Biochemist: The target is an ATP-dependent zinc protease from a Bdellovibrionales bacterium, possibly just one domain of it: MKKKPEKGILGWREIIAIPTLGIKQINVKVDTGAQTSALHVTNLKVKKRGRTKFAYFRVHPKQKSSLPIIETKAKIKDFRRIRSSNGIVSERPVIDVDIVIGQNKFQIELNLVNRDLMGYRMLLGRSAMKGRYLVDSGKSYQQSKHRKKRKKHI

The starting design is a 64-residue minibinder: QYFSEEEAREQFIMFLSKANNPREAVYYIRKFVEMLVENGVPEEVARKMAPIFYKENIEFFLKQ

Predicted complex (target, then binder):
């Protein structure tokens, strides 16, 4: 019998990169209650270029800090109706991004929202994890352990 | 349980941005009103907000 490839393990929170947006590190909270991943953005604008629509926005990837500010843009793939955890429905632009989790790089869909995500800049939804990861709700940084302390004796 | 006025303006722009012509604009403005009502905005209030937000955006566009 052929065994399936083993899925990696995510903690309930991780640190990832989003090369498509020029983001080297961002804290993400795992959200198995959400289908699509979400990114907290500011100054969100939509501009049309020919038949294509682009989102222009700012990201503040460091929690509890206004710096650094990453000004970026992305092609809007779609607009999607998203219900947030407080029951409010909104229309959000959706983009494709490459993300890096540990040693794995892959594409996900990311909805853009100008609303705090419970203290996180990004939520990682089910579609990003399906077929790739299991979630250990009792642990943090299972794919980003290298960020843990480097305490020196000397 | 509904949007602040500023959030509603942002959402109007998201719906209007889906349109590629005037017929689609009318359709998506109606969908915006439906979304406000779904979020608990009284229908009469939602119907009054849409033309106000439309005028705000059309005047800006026409000014270039």

Where do they meet?

Structural biologist: All structures and outcomes here are computed rather than measured. The site lies mostly on the target's strands, where hydrophobic V46, F79, I88 and V89 sit among charged K53, R81, R83 and E91. The binder meets it with its first two helices and nearby loops.

Biochemist: Does the binder change Y2P weaken or strengthen the association?

Structural biologist: It is predicted to strengthen it, so this variant becomes the running best. The tyrosine, in the opening loop, only grazes target I88, while proline grazes both I88 and R115. Such light contacts don't really explain the gain.

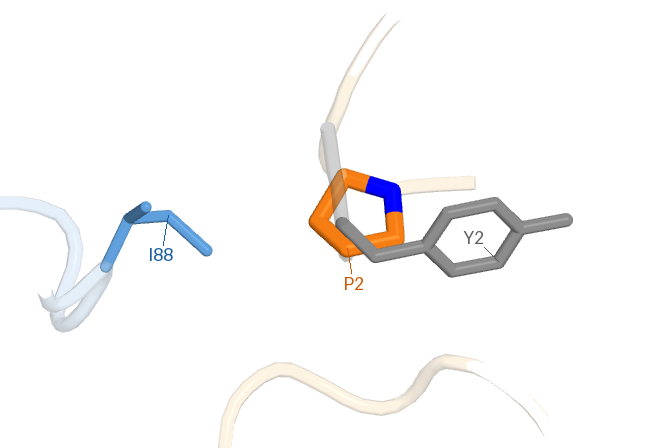
Y2P near target I88, with the old side chain in gray, the new one in orange and the target in blue. Only one of the repeated predictions is pictured each time, with dashes for its possible hydrogen bonds; the description keeps to bonds found in a majority of the models.

Biochemist: Should I worry about what I29T/V37I does to binding?

Structural biologist: No, it is expected to enhance it, and both changes join Y2P in the running best. Neither helix 2 position touches the target steadily, before or after, but binder Q64 gains a hydrogen bond to the backbone of target K48. The effect may be indirect, and neither change can be credited alone.

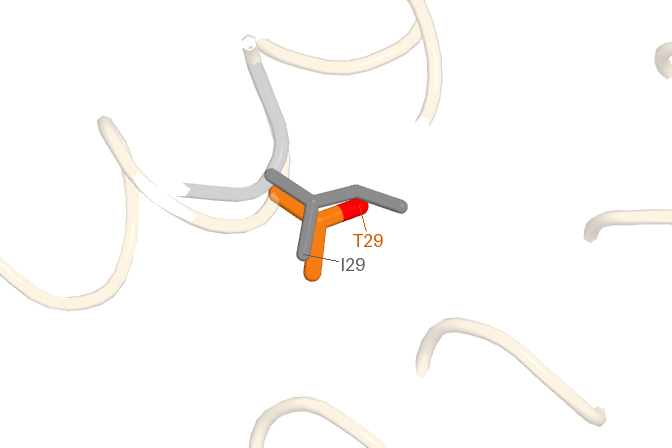
I29T, with no target residue close enough to be drawn.

Biochemist: Where does E38P land relative to the running best?

Structural biologist: Far below it in the predictions. The glutamate, in helix 2, forms salt bridges with target R81 and R83, whereas proline makes no lasting contact. Losing that pairing probably hurts, and proline, lacking a backbone amide hydrogen, may also disturb the helix.

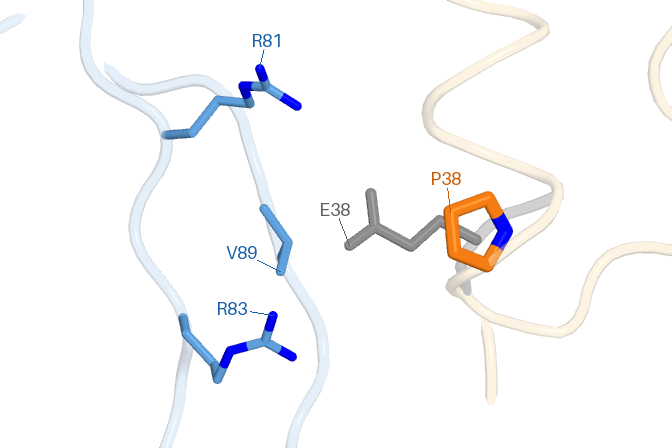
E38P with target R81, R83 and V89.

Biochemist: Is E38Y a favourable change for binding?

Structural biologist: It is predicted to be neutral, so E38 stays. Tyrosine gives up the salt bridges but hydrogen-bonds to target R83 and rests against V89. Those contacts seem to compensate, suggesting that a negative charge isn't essential here.

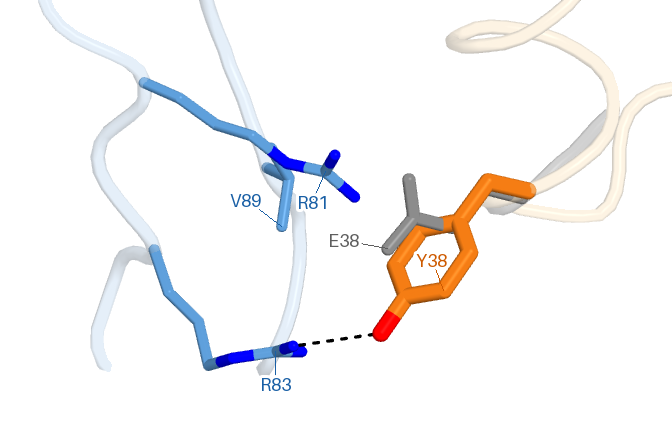
E38Y with target R81, R83 and V89.

Biochemist: In which direction does E10L push binding?

Structural biologist: Predicted binding stays about level, and the change isn't kept. In helix 1, the glutamate lies against target N114 and hydrogen-bonds to it. Leucine loses that bond but touches both N114 and target L44, while the backbone of binder P2 gains a hydrogen bond to target R115. It looks like an even trade.

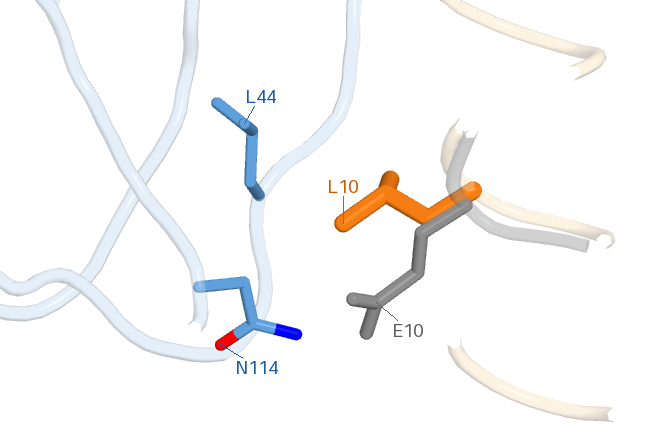
E10L with target L44 and N114.

Biochemist: Does N20D/T29M weaken or strengthen the association?

Structural biologist: It weakens the modelled association. Binder loop residue N20 hydrogen-bonds to target K53, while aspartate forms salt bridges with K48 and K53. Position 29 still has no steady contact, and binder Q64 loses its bond to the target's K48 backbone. New salt bridges don't guarantee a gain, though either change could be responsible.

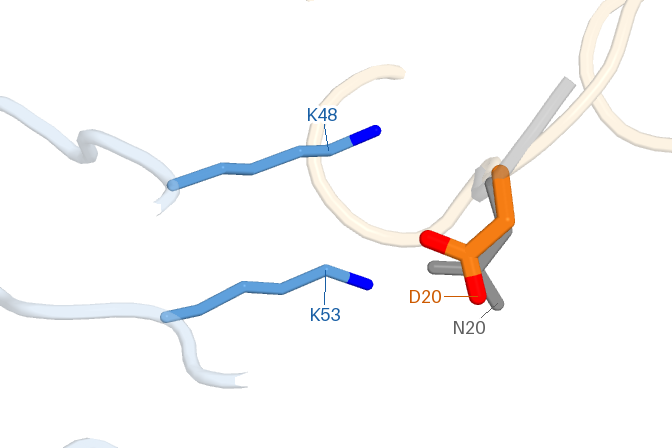
N20D with target K48 and K53.

Biochemist: Should I worry about N39R?

Structural biologist: Yes, binding is predicted to worsen greatly. The asparagine, in helix 2, nestles against target I88 and V89 and hydrogen-bonds to the V89 backbone. Arginine keeps the bond but loses the packing and brings positive charge near target R81. Binder F3 also comes off I88. Repulsion and poorer fit are both plausible causes.

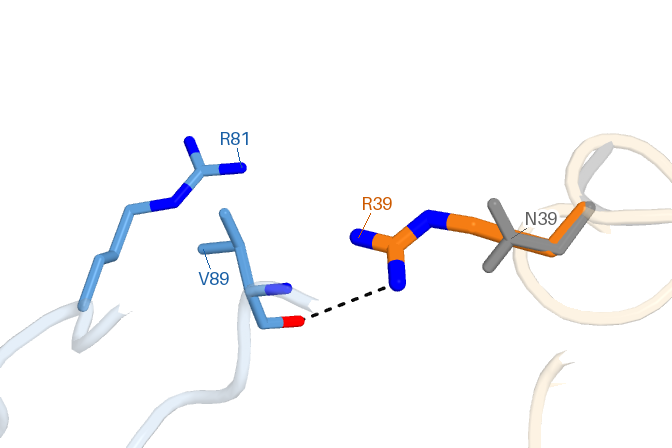
N39R with target R81 and V89, the old binder laid onto the new pose.

Biochemist: Where does S17Y land relative to the running best?

Structural biologist: Below it, as computed. The serine, in helix 1, sits against target V46 and F79, its backbone bonded to K53. Tyrosine keeps all that and reaches target K45. However, binder M14 loses target V46 while gaining F79, binder E10 loses its packing against N114, and binder Q64 loses its bond to K48. The bulky ring may unsettle the surrounding fit.

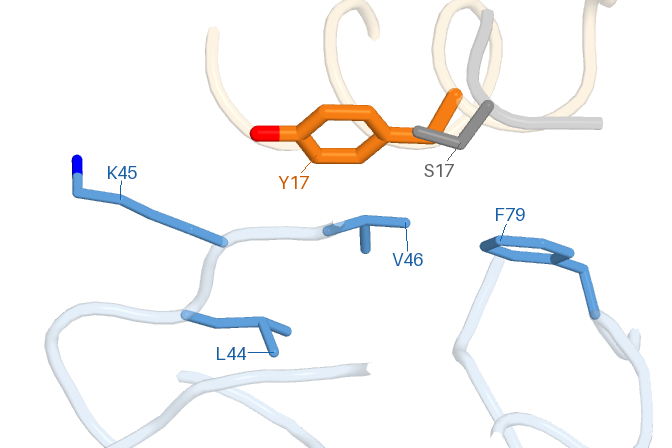
S17Y with target L44, K45, V46 and F79.

Biochemist: Is K18L favourable for binding?

Structural biologist: No, the prediction is unfavourable. This helix 1 lysine lies along target F79 and E91, forms a salt bridge with E91, and bonds through its backbone to K53. Leucine retains only the F79 contact, and binder N20 loses its hydrogen bond to K53 too. Hydrophobic contact alone apparently can't replace those polar interactions.

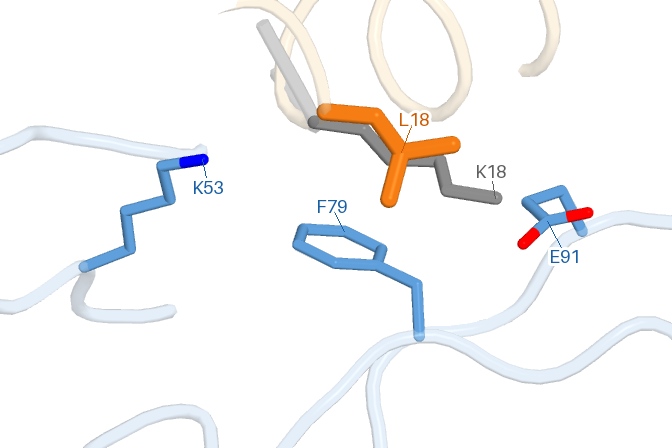
K18L with target K53, F79 and E91.

Biochemist: Which way does E7Q/S17K push binding?

Structural biologist: Sharply downward, by prediction. In the running best, E7 of helix 1 only brushes target R115, whereas glutamine packs against it. Lysine at 17 keeps target V46 and the backbone bond to K53 but loses F79. Binder M14 gains target F79 and loses L44, while binder E10 and Q64 suffer the same losses as with S17Y. That suggests crowding at 17, although E7Q's share is unknown.

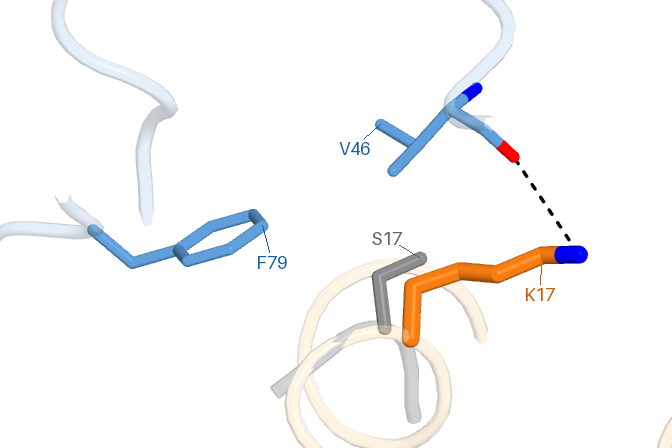
S17K with target V46 and F79.

Biochemist: Does E38D/Q64L weaken or strengthen the association?

Structural biologist: It is predicted to weaken it greatly. The shorter aspartate keeps the salt bridge to target R81 but loses R83. At the binder's C-terminus, leucine gives up glutamine's packing against target K48 and its hydrogen bond to that residue's backbone. Either loss could contribute.

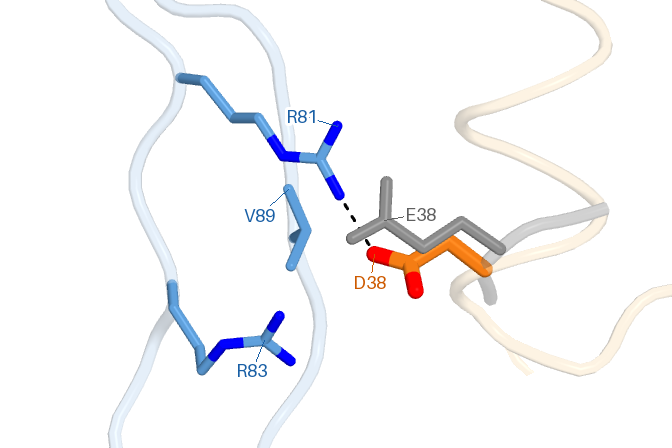
E38D with target R81, R83 and V89.

Biochemist: Should I be concerned about Q11T/F15E?

Structural biologist: Yes, predicted binding is far worse. In helix 1, Q11 lies against target S90 and E91 and hydrogen-bonds to the E91 backbone, while binder F15 also rests on E91. The variant can't be placed reliably on the target, so its contacts are unknown. Threonine may be too short for that bond, and glutamate may repel E91.

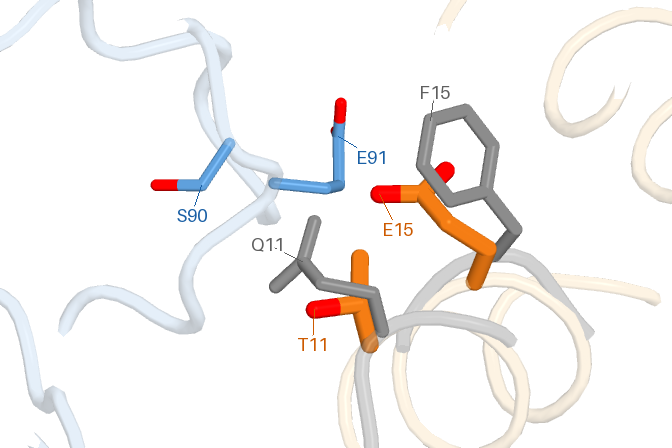
Q11T/F15E with target S90 and E91, the variant laid onto the earlier design's pose.

Biochemist: Where does E38D alone land relative to the running best?

Structural biologist: Below it in the predictions. Again the bridge to target R81 survives and the one to R83 goes, while target I88 gains packing from binder P2 and loses it from N39. Glutamate and tyrosine both reach R83, unlike aspartate and proline, so that reach seems to matter. The drop is smaller than with E38D/Q64L, implying that Q64L adds a cost in that pair.

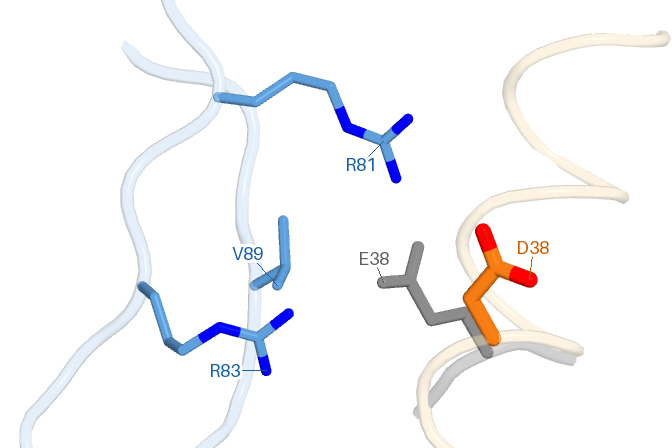
E38D with target R81, R83 and V89.

Biochemist: Would you call F15W favourable for binding?

Structural biologist: No, it is computed to be strongly unfavourable. Both rings rest against target E91, and binder A19 even gains a backbone hydrogen bond to target K53. The contacts don't explain the drop, though the larger indole may be hard to accommodate.

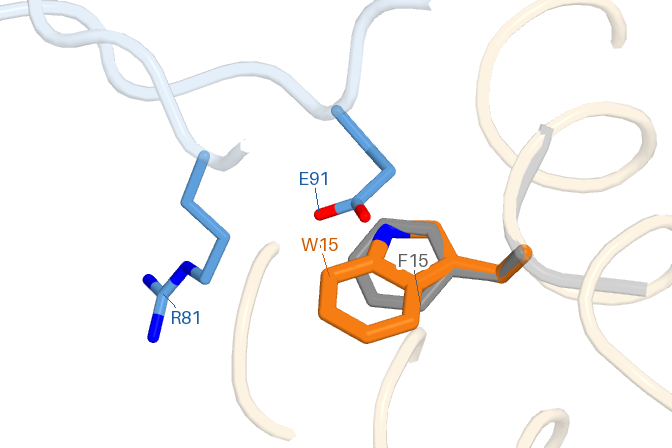
F15W with target R81 and E91.

Biochemist: In which direction does F3Y/Q11R push binding?

Structural biologist: Steeply downward in the predictions, and the binder shifts on the target. In the opening loop, tyrosine loses phenylalanine's contact with target I88. Arginine loses glutamine's hold on target S90 and E91 and sits near the positively charged R115. Binder M14 leaves target L44 and V46, and binder F15 leaves E91. New contacts from binder E6, I13 and M14 to target N114, V46 and F79, respectively, apparently don't compensate. Repulsion may drive the shift, but neither change is isolated.

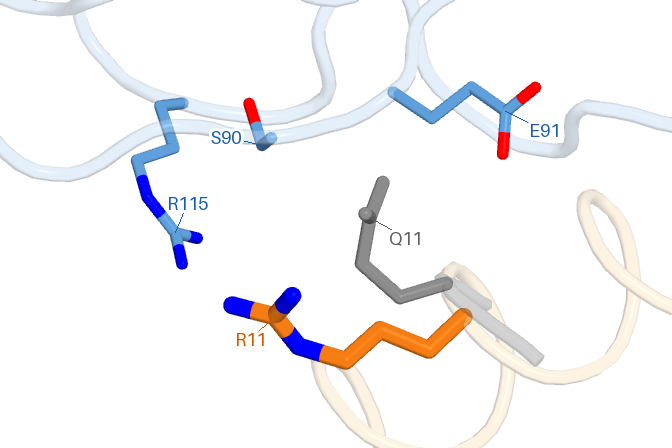
Q11R with target S90, E91 and R115.

Biochemist: Does F3T/M14F weaken or strengthen the association?

Structural biologist: The modelled association is much weaker. Threonine loses the contact with target I88. Phenylalanine at 14, in helix 1, keeps methionine's contacts with target L44, V46, E91 and P93 and adds F79. Yet binder S17 loses V46, and binder K18 loses its packing against E91 and its backbone bond to target K53. The rigid ring may displace its neighbours, or the loss at position 3 may dominate.

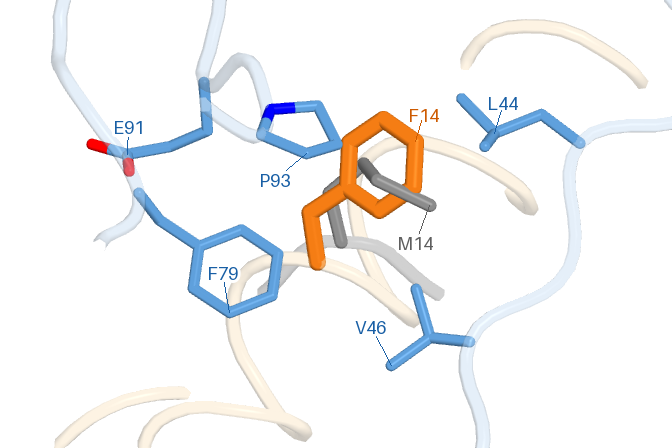
M14F with target L44, V46, F79, E91 and P93.

Biochemist: Should I worry about A19E?

Structural biologist: Yes, binding is expected to be much worse. Alanine and glutamate alike only skim target K53 from this loop position, and no salt bridge forms. Binder M14 gains target F79, but binder N20 and Q64 lose their hydrogen bonds to target K53 and K48, and binder E10 loses its packing against N114. Perhaps the loop adjusts at its neighbours' expense.

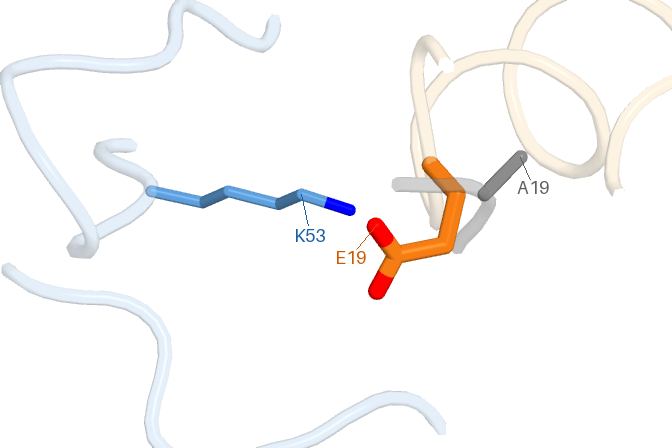
A19E with target K53.

Biochemist: Where does K18T land relative to the running best?

Structural biologist: Far below it, as predicted. Threonine keeps target F79 and the backbone bond to K53 but loses all contact with E91. Binder A19 gains a backbone bond to K53, and binder E10 loses its packing against target N114. Both replacements for K18 forfeit the E91 salt bridge, which suggests it matters, though the contacts don't clearly explain why threonine fares worse than leucine.

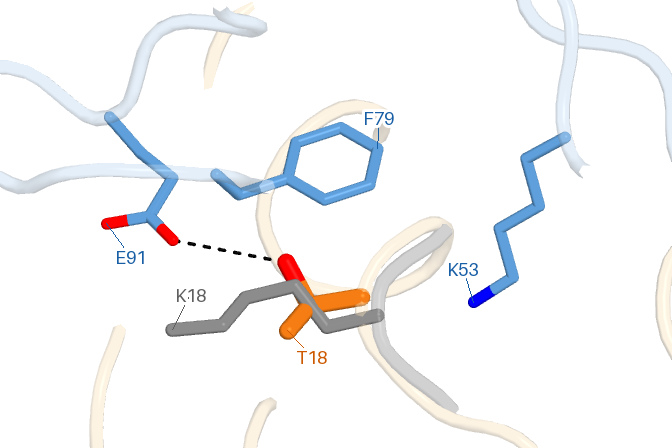
K18T with target K53, F79 and E91.

Biochemist: Which design is best overall?

Structural biologist: The one carrying Y2P/I29T/V37I, which is predicted to bind far better than the start: QPFSEEEAREQFIMFLSKANNPREAVYYTRKFVEMLIENGVPEEVARKMAPIFYKENIEFFLKQ

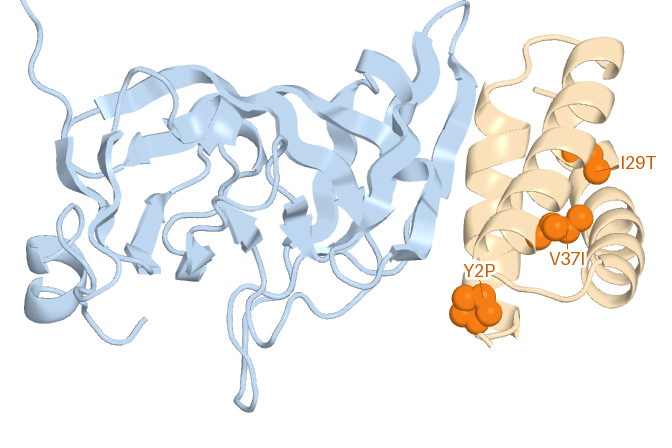
The final complex, with the target in pale blue, the binder in pale orange and the side chains changed by Y2P/I29T/V37I as orange spheres.

Biochemist: So what does this target want from a binder?

Structural biologist: The predictions favour preserving the central contacts, since the gains come from positions that hardly touch the target. On helix 1, that means glutamine at 11 for the backbone of target E91, methionine at 14 for the L44, V46 and P93 patch, phenylalanine at 15, a small residue at 17, and lysine at 18 to pair with E91. Position 10 accepts glutamate or leucine.

On helix 2, they favour a side chain at 38 that can reach and bond to target R83, and asparagine at 39 against I88 and V89. In the loops, binder F3, A19, N20 and Q64 look worth keeping, although the evidence for positions 3, 11, 14, 20 and 64 comes only from paired changes.

They disfavour positive charge near target R81 and probably R115, proline or aspartate at binder position 38, extra bulk at 15 or 17, and glutamate at 19. An added contact is best judged by what the rest of the interface gives up for it.